The target is a LysR family transcriptional regulator from Acinetobacter: MSLTSNELPDWKQLVLNRKEQLGSLQKVADELDYSRTSLSLALRDKYIGSTERLVKKVLAVLGKIECPYLKHEISSIDCQKYKERDAPTQNPAEMRHWRACQSCSIGCGQIKKKE

The starting binder is a nanobody, numbered sequentially along its chain: QVQLVESGGGPVEAGGSLRLSCAASGRTSLLLIWAWFRQAPGKEREFLSVLYPVFGMTSIADSVKGRFTMSRDPAKITVYLQMNGLKPEDTAVYYCAAGRSNVISVNPGRDKYDDWGQGTQVTVSS

Co-folded model of the target and the binder:
Amino acid sequence: MSLTSNELPDWKQLVLNRKEQLGSLQKVADELDYSRTSLSLALRDKYIGSTERLVKKVLAVLGKIECPYLKHEISSIDCQKYKERDAPTQNPAEMRHWRACQSCSIGCGQIKKKE
Amino acid sequence: QVQLVESGGGPVEAGGSLRLSCAASGRTSLLLIWAWFRQAPGKEREFLSVLYPVFGMTSIADSVKGRFTMSRDPAKITVYLQMNGLKPEDTAVYYCAAGRSNVISVNPGRDKYDDWGQGTQVTVSS
């Protein structure tokens, strides 16, 4: 019996995919600069504290977006920040960036979100 | 080792609809990107749509926007291409592709897809 990938939280799929690429969870933890023990507990929903920092770290390190405006890879968190920030009306260059993000089809950082 | 199998193709009259399915088996937990392509006789393979299940995001080519929709069954390892308002120009072999890339792009290069299906024929009569 197998669980489908759709039954796992999105950040966990990134971790599991990277684990398969690197060969061990320890190597993923090293890449994230994070305790292997804490990562394992969080994957199993056994971590007692907040996982918010871990999730941000996983998305920043393992989730990348090829930004069509900036023309290079950025983290999903940075993409979300650019898209969701208040309109920066006092800065013409940042306003151009903001407008580009409002029409962009990439839904930065919105994992498993459906309309 | 991922195998992709397309189904749902066949003959259809102009204006009709079809839903293509792509079922995956093997090490599917590694798949971070899914796409549909098509290839008409004598033409290059054309990108139609990409889906990133981890981020819940899709992109669709302008040529089929408004008529085609890509989706996923969250309970199965299956993606779909819903094709409405079919035209004779849509006649082609339709391919499912999937890969392990963790870099989101609106139109990823074909090198991002590690596995391809055998294709399913869609024939739209006038």

All structures and binding outcomes here come from computation, and none from experiment.

The first mutant, S29L, changes a CDR1 serine that has no lasting contact with the target. Predicted affinity rises, and this mutant becomes the baseline. Leu29 rests against target Glu20 and makes a backbone hydrogen bond to target Asn17. The pose also shifts: binder Leu30 leaves target Asn17 and gains Gln21, and binder Leu32 loses target Leu14. The larger side chain probably helps by covering the hydrocarbon stem of Glu20.

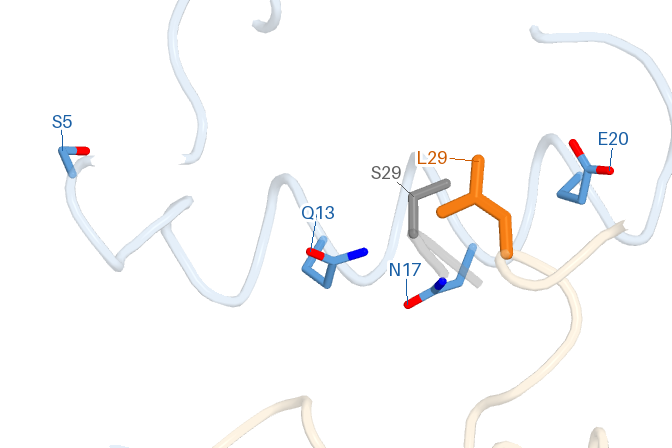
S29L is shown near target Gln13, Asn17 and Glu20, with the old side chain gray, the new one orange and target residues blue. Only one of the repeated predictions is pictured each time, with dashes for its possible hydrogen bonds; the description keeps to bonds found in a majority of the models.

L32F alters a CDR1 leucine that now lies against target Asn17 alone. The swap raises predicted affinity and is kept. Phe32 holds that contact and also reaches target Leu14, suggesting that the broad ring spans this helix face better than leucine.

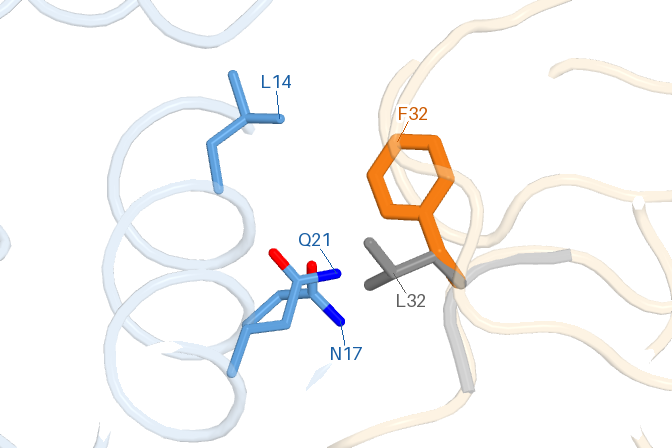
L32F is shown with target Leu14, Asn17 and Gln21.

L30R+T58W+I104F+V106R involves all three loops. In the baseline, Leu30 meets target Glu20 and Gln21, Thr58 has no steady partner, and Val106 touches target Ile106. Binder Ile104 sits against target Ile65 and pairs its backbone with those of Lys64 and Glu66 in a target strand. Predicted affinity falls sharply, and the baseline stands. The mutant cannot be placed reliably on the target. Extra bulk at the strand or a charge beside target Ile106 could be responsible, but no swap is tested alone.

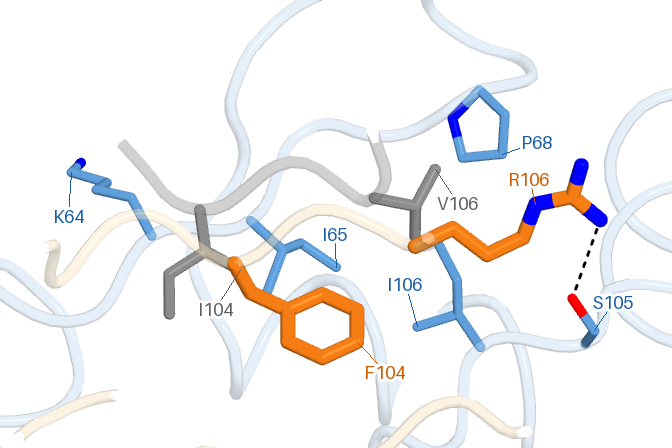
I104F+V106R is shown with target Lys64, Ile65, Pro68 and Ile106.

F55H replaces a CDR2 phenylalanine that nestles among target Asp10, Leu14, Leu59, Ser76, Cys108 and Gly109, with a backbone hydrogen bond to Asp10. The result is a large fall in predicted affinity, so Phe55 stays. His55 only grazes target Leu59, Gly63, Ser76 and Gly109, and the pose moves, breaking the salt bridge from binder Arg27 to target Glu20. A smaller, more polar ring likely fills this leucine-lined site poorly.

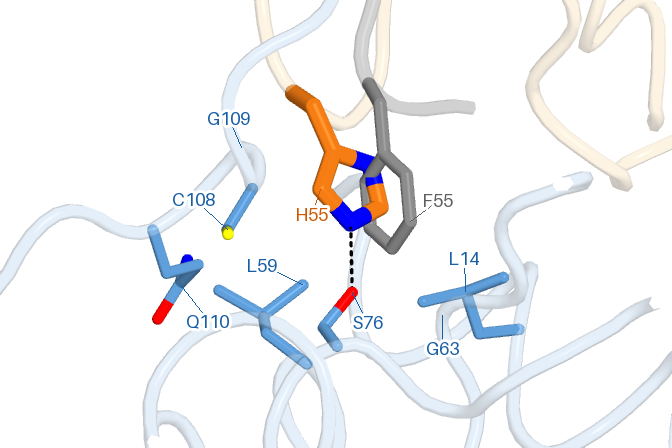
F55H is shown with target Leu14, Leu59, Gly63, Ser76 and Gly109.

R27I puts isoleucine in place of the CDR1 arginine that forms that salt bridge with target Glu20. Predicted affinity falls steeply, and the swap is dropped. Ile27 merely brushes target Leu3, and framework Pro74 loses target Asn6. Binder Arg100 takes over the pairing with Glu20, but apparently cannot replace what arginine supplies from CDR1.

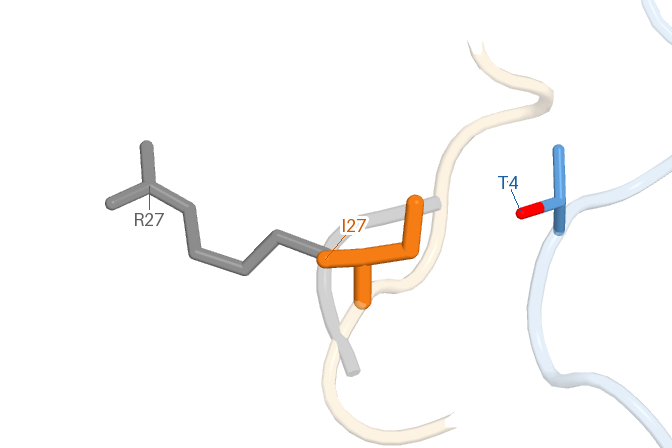
R27I is shown near target Thr4, with the old binder laid onto the new pose.

F55Y adds a hydroxyl to the CDR2 ring that lies against target Leu14, Leu59 and their neighbors. Predicted affinity falls far below the baseline, which is retained. No dependable pose emerges. The hydroxyl may lack room or a hydrogen-bond partner, and together with F55H this suggests that the site prefers a wholly nonpolar ring.

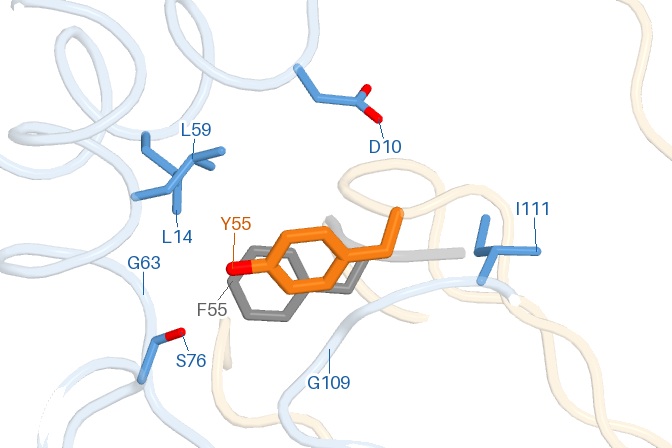
F55Y is shown with target Asp10, Leu14, Leu59 and Ser76.

V54R changes the adjacent CDR2 valine, which contacts target Asp10 and Leu14. This mutant is set aside after a large fall in predicted affinity, with its placement unresolved. Although arginine could in principle pair with Asp10, its long, charged side chain probably fits badly where a compact one meets Leu14.

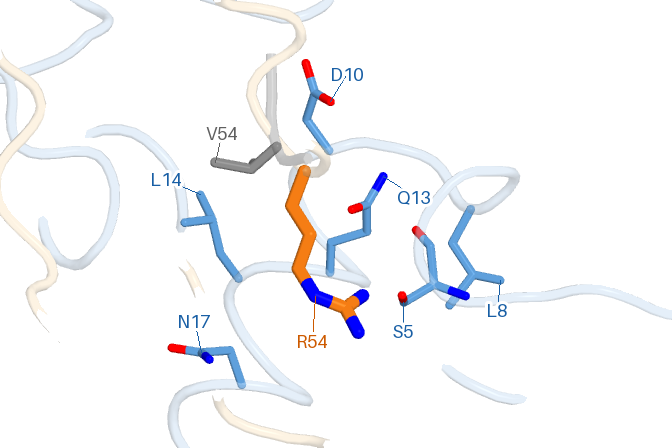
V54R is laid onto the earlier design's pose, near target Asp10, Gln13 and Leu14.

L29Y+L30I+F55Y+V103Y alters several contact residues at once. Leu29 and Leu30 together cover target Asn17, Glu20 and Gln21, Phe55 occupies its site by target Leu59, and Val103 in CDR3 lies across target Lys64, Ile65, Glu66 and Glu73. Predicted affinity falls markedly, and none of the swaps is kept. The modelled complex is too uncertain to read. F55Y causes a large loss alone, so little can be inferred about its companions.

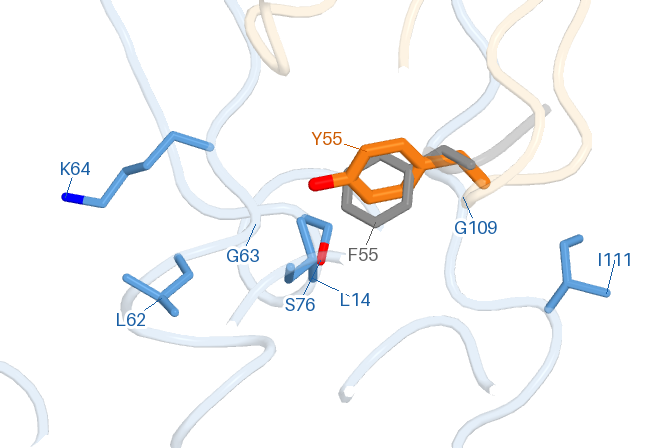
The F55Y swap of this mutant is shown with target Leu14, Leu62, Gly63 and Ser76.

In F32L+P53E+F55N+S59I, the rings replaced are Phe32, on target Leu14 and Asn17, and Phe55, by target Leu14 and Leu59. The CDR2 residues Pro53 and Ser59 only skim target Gln13 and Ser105, respectively. A steep fall in predicted affinity leaves the baseline in place. There is no trustworthy pose, but removing both rings is a plausible cause, given the earlier single swaps at those positions.

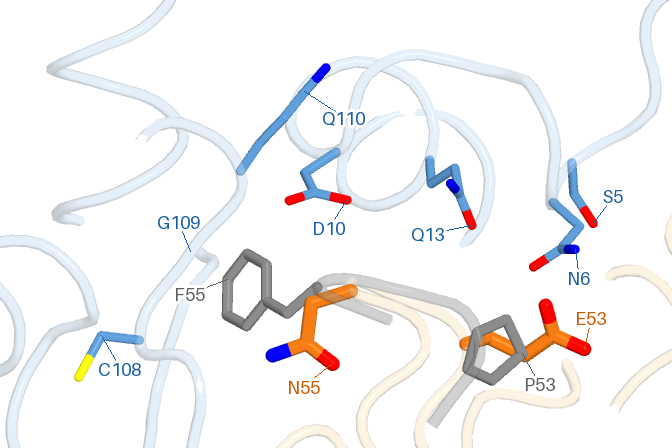
P53E+F55N is laid onto the earlier design's pose, near target Asp10, Gln13, Cys108 and Gly109.

L31I moves the branch point of a CDR1 side chain in marginal contact with target Asn17. Predicted affinity rises, and Ile31 joins the baseline. Its contact with Asn17 is just as faint, so the contacts do not explain the gain.

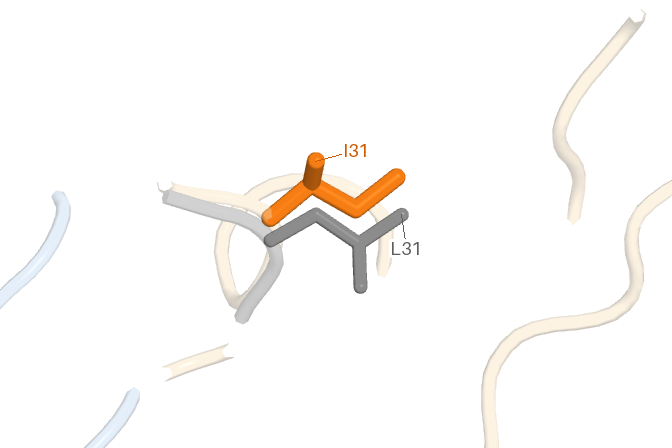
L31I is shown with no target residue close enough to be drawn.

R27Y+L30K+S101R+V106I spans CDR1 and CDR3. Arg27 holds target Glu20 by a salt bridge and a hydrogen bond to its backbone, while Leu30 touches target Glu20 and Gln21 and has a backbone hydrogen bond to Asn17. Ser101 has no stable contact, and Val106 meets target Ile106. Predicted affinity falls heavily, and the mutant is discarded. No clear binding mode is found. Losing Arg27 may contribute, as R27I suggests, though the effects cannot be separated.

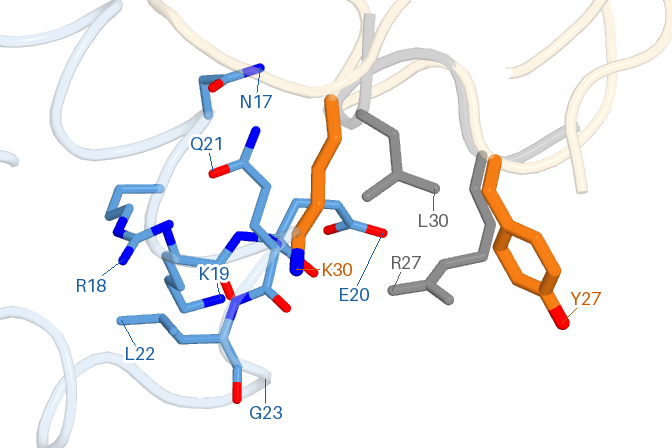
R27Y+L30K is laid onto the earlier design's pose, near target Asn17, Glu20 and Gln21.

S105R replaces a CDR3 serine that touches and hydrogen-bonds to target Glu66. Predicted affinity is essentially unchanged, and the baseline keeps serine. Arg105 lies against the same glutamate and forms a salt bridge, seemingly trading one polar interaction for another of similar worth.

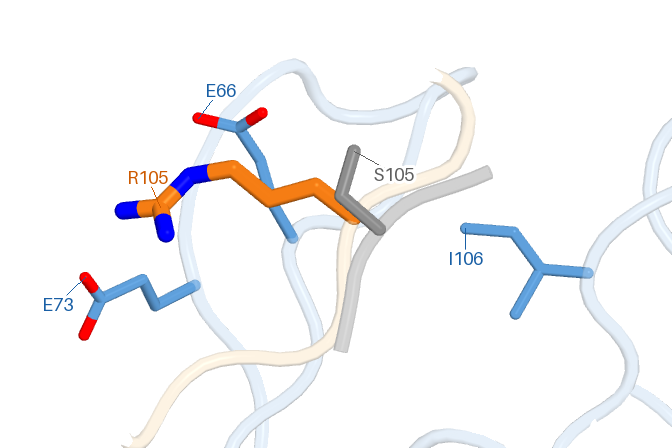
S105R is shown with target Glu66, Glu73 and Ile106.

L30T+I33S+P53L+S105R combines that swap opposite target Glu66 with changes in CDR1 and CDR2. Leu30 engages target Asn17, Glu20 and Gln21, Ile33 has no persistent contact, and Pro53 scarcely reaches target Gln13. Predicted affinity rises, and all four swaps carry forward. Thr30 keeps the leucine's partners and adds a backbone hydrogen bond to Gln21, Leu53 settles against target Asn17, and Arg105 pairs with Glu66, while Ser33 finds no steady partner. Binder Ile31 gains a backbone hydrogen bond to Asn17, but Phe32 loses that residue and Arg27 loses its salt bridge. A closer fit along the target helix may explain the gain, although no single swap can be credited.

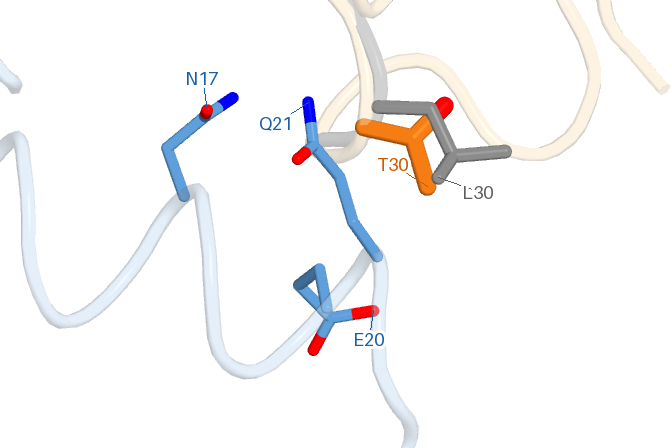
L30T is shown with target Asn17, Glu20 and Gln21.

V54N introduces an amide where the binder's valine rests on target Asp10, Gln13 and Leu14. Predicted affinity falls, so valine remains. Asn54 keeps only Gln13, adding a backbone hydrogen bond to it. Binder Phe55 gains target Leu14 but loses Leu59 and its hydrogen bond to Asp10. As with V54R, a polar side chain seems a poor substitute for a small hydrophobic one.

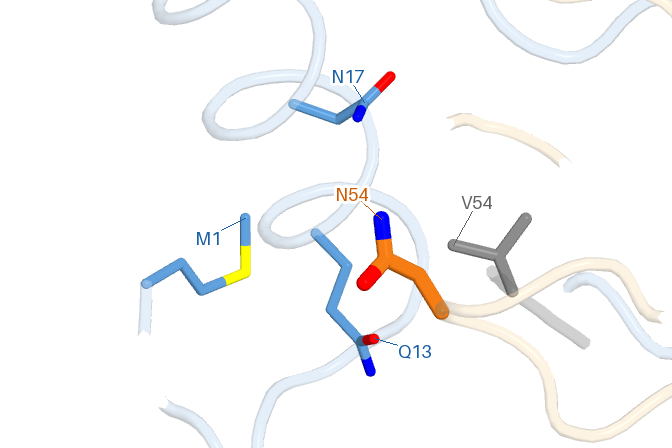
V54N is shown near target Gln13 and Asn17, with the old binder laid onto the new pose.

F32M+S59L+R100K+V106I again involves every loop. Phe32 touches target Leu14, Ser59 grazes target Ser105, Arg100 lies against target Gln21 with a backbone hydrogen bond, and Val106 meets target Pro68 and Ile106. The mutant shows a fall in predicted affinity and is not adopted. Met32 leaves Leu14 for target Asn17, Arg18 and Gln21, and binder Leu59 makes no lasting contact. Lys100 retains only the hydrogen bond, and binder Ile106 loses Pro68. Reduced nonpolar contact is a likely cause, but it cannot be assigned to one swap.

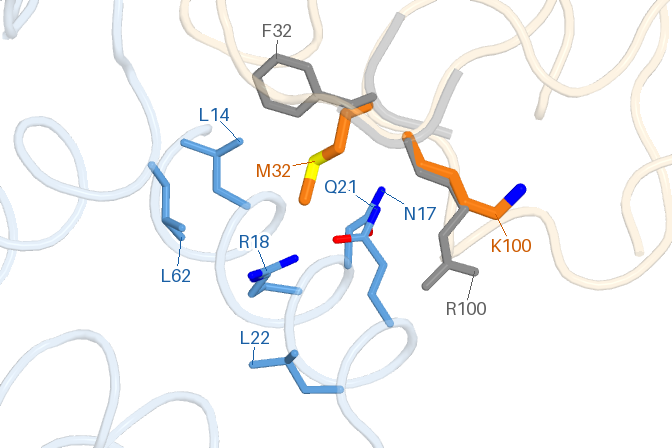
F32M+R100K is shown with target Leu14, Asn17, Arg18 and Gln21.

The best design overall is S29L+L30T+L31I+L32F+I33S+P53L+S105R, with a confidently modelled interface and predicted affinity far above that of the start: QVQLVESGGGPVEAGGSLRLSCAASGRTLTIFSWAWFRQAPGKEREFLSVLYLVFGMTSIADSVKGRFTMSRDPAKITVYLQMNGLKPEDTAVYYCAAGRSNVIRVNPGRDKYDDWGQGTQVTVSS

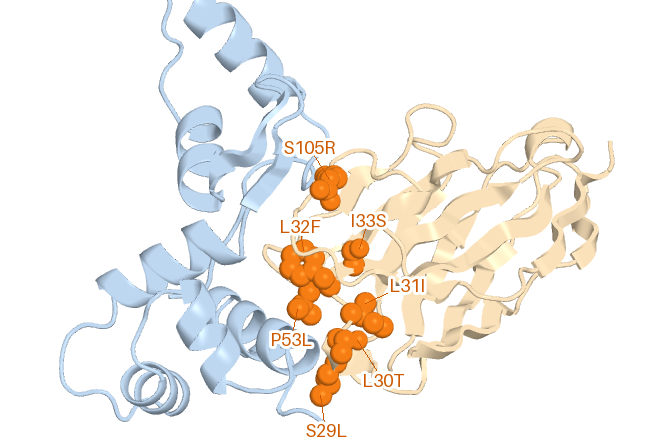
The whole final complex is shown with the target pale blue, the binder pale orange and side chains that differ from the start as orange spheres.

The predictions favor a binder that grips both the target helix from Asp10 to Gln21 and the strand from Lys64 to Glu66. In CDR1, they favor Arg27 and Leu29 at target Glu20, backbone hydrogen bonds to target Asn17, isoleucine at 31, and phenylalanine at 32 against target Leu14. Thr30, Ser33 and Leu53 are supported only as part of a combination. In CDR2, they favor compact, nonpolar Val54 and a plain phenyl ring at 55, beside target Leu59 and Ser76. In CDR3, the best model pairs the Ile104 backbone with the target strand and sets Val106 against target Pro68 and Ile106, while either serine or arginine at 105 suits target Glu66. The predictions argue against polar or charged residues at binder position 54, histidine or tyrosine at 55, and removal of Arg27. The case against larger CDR3 side chains at 103, 104 and 106 is weaker, because they appear only alongside other swaps.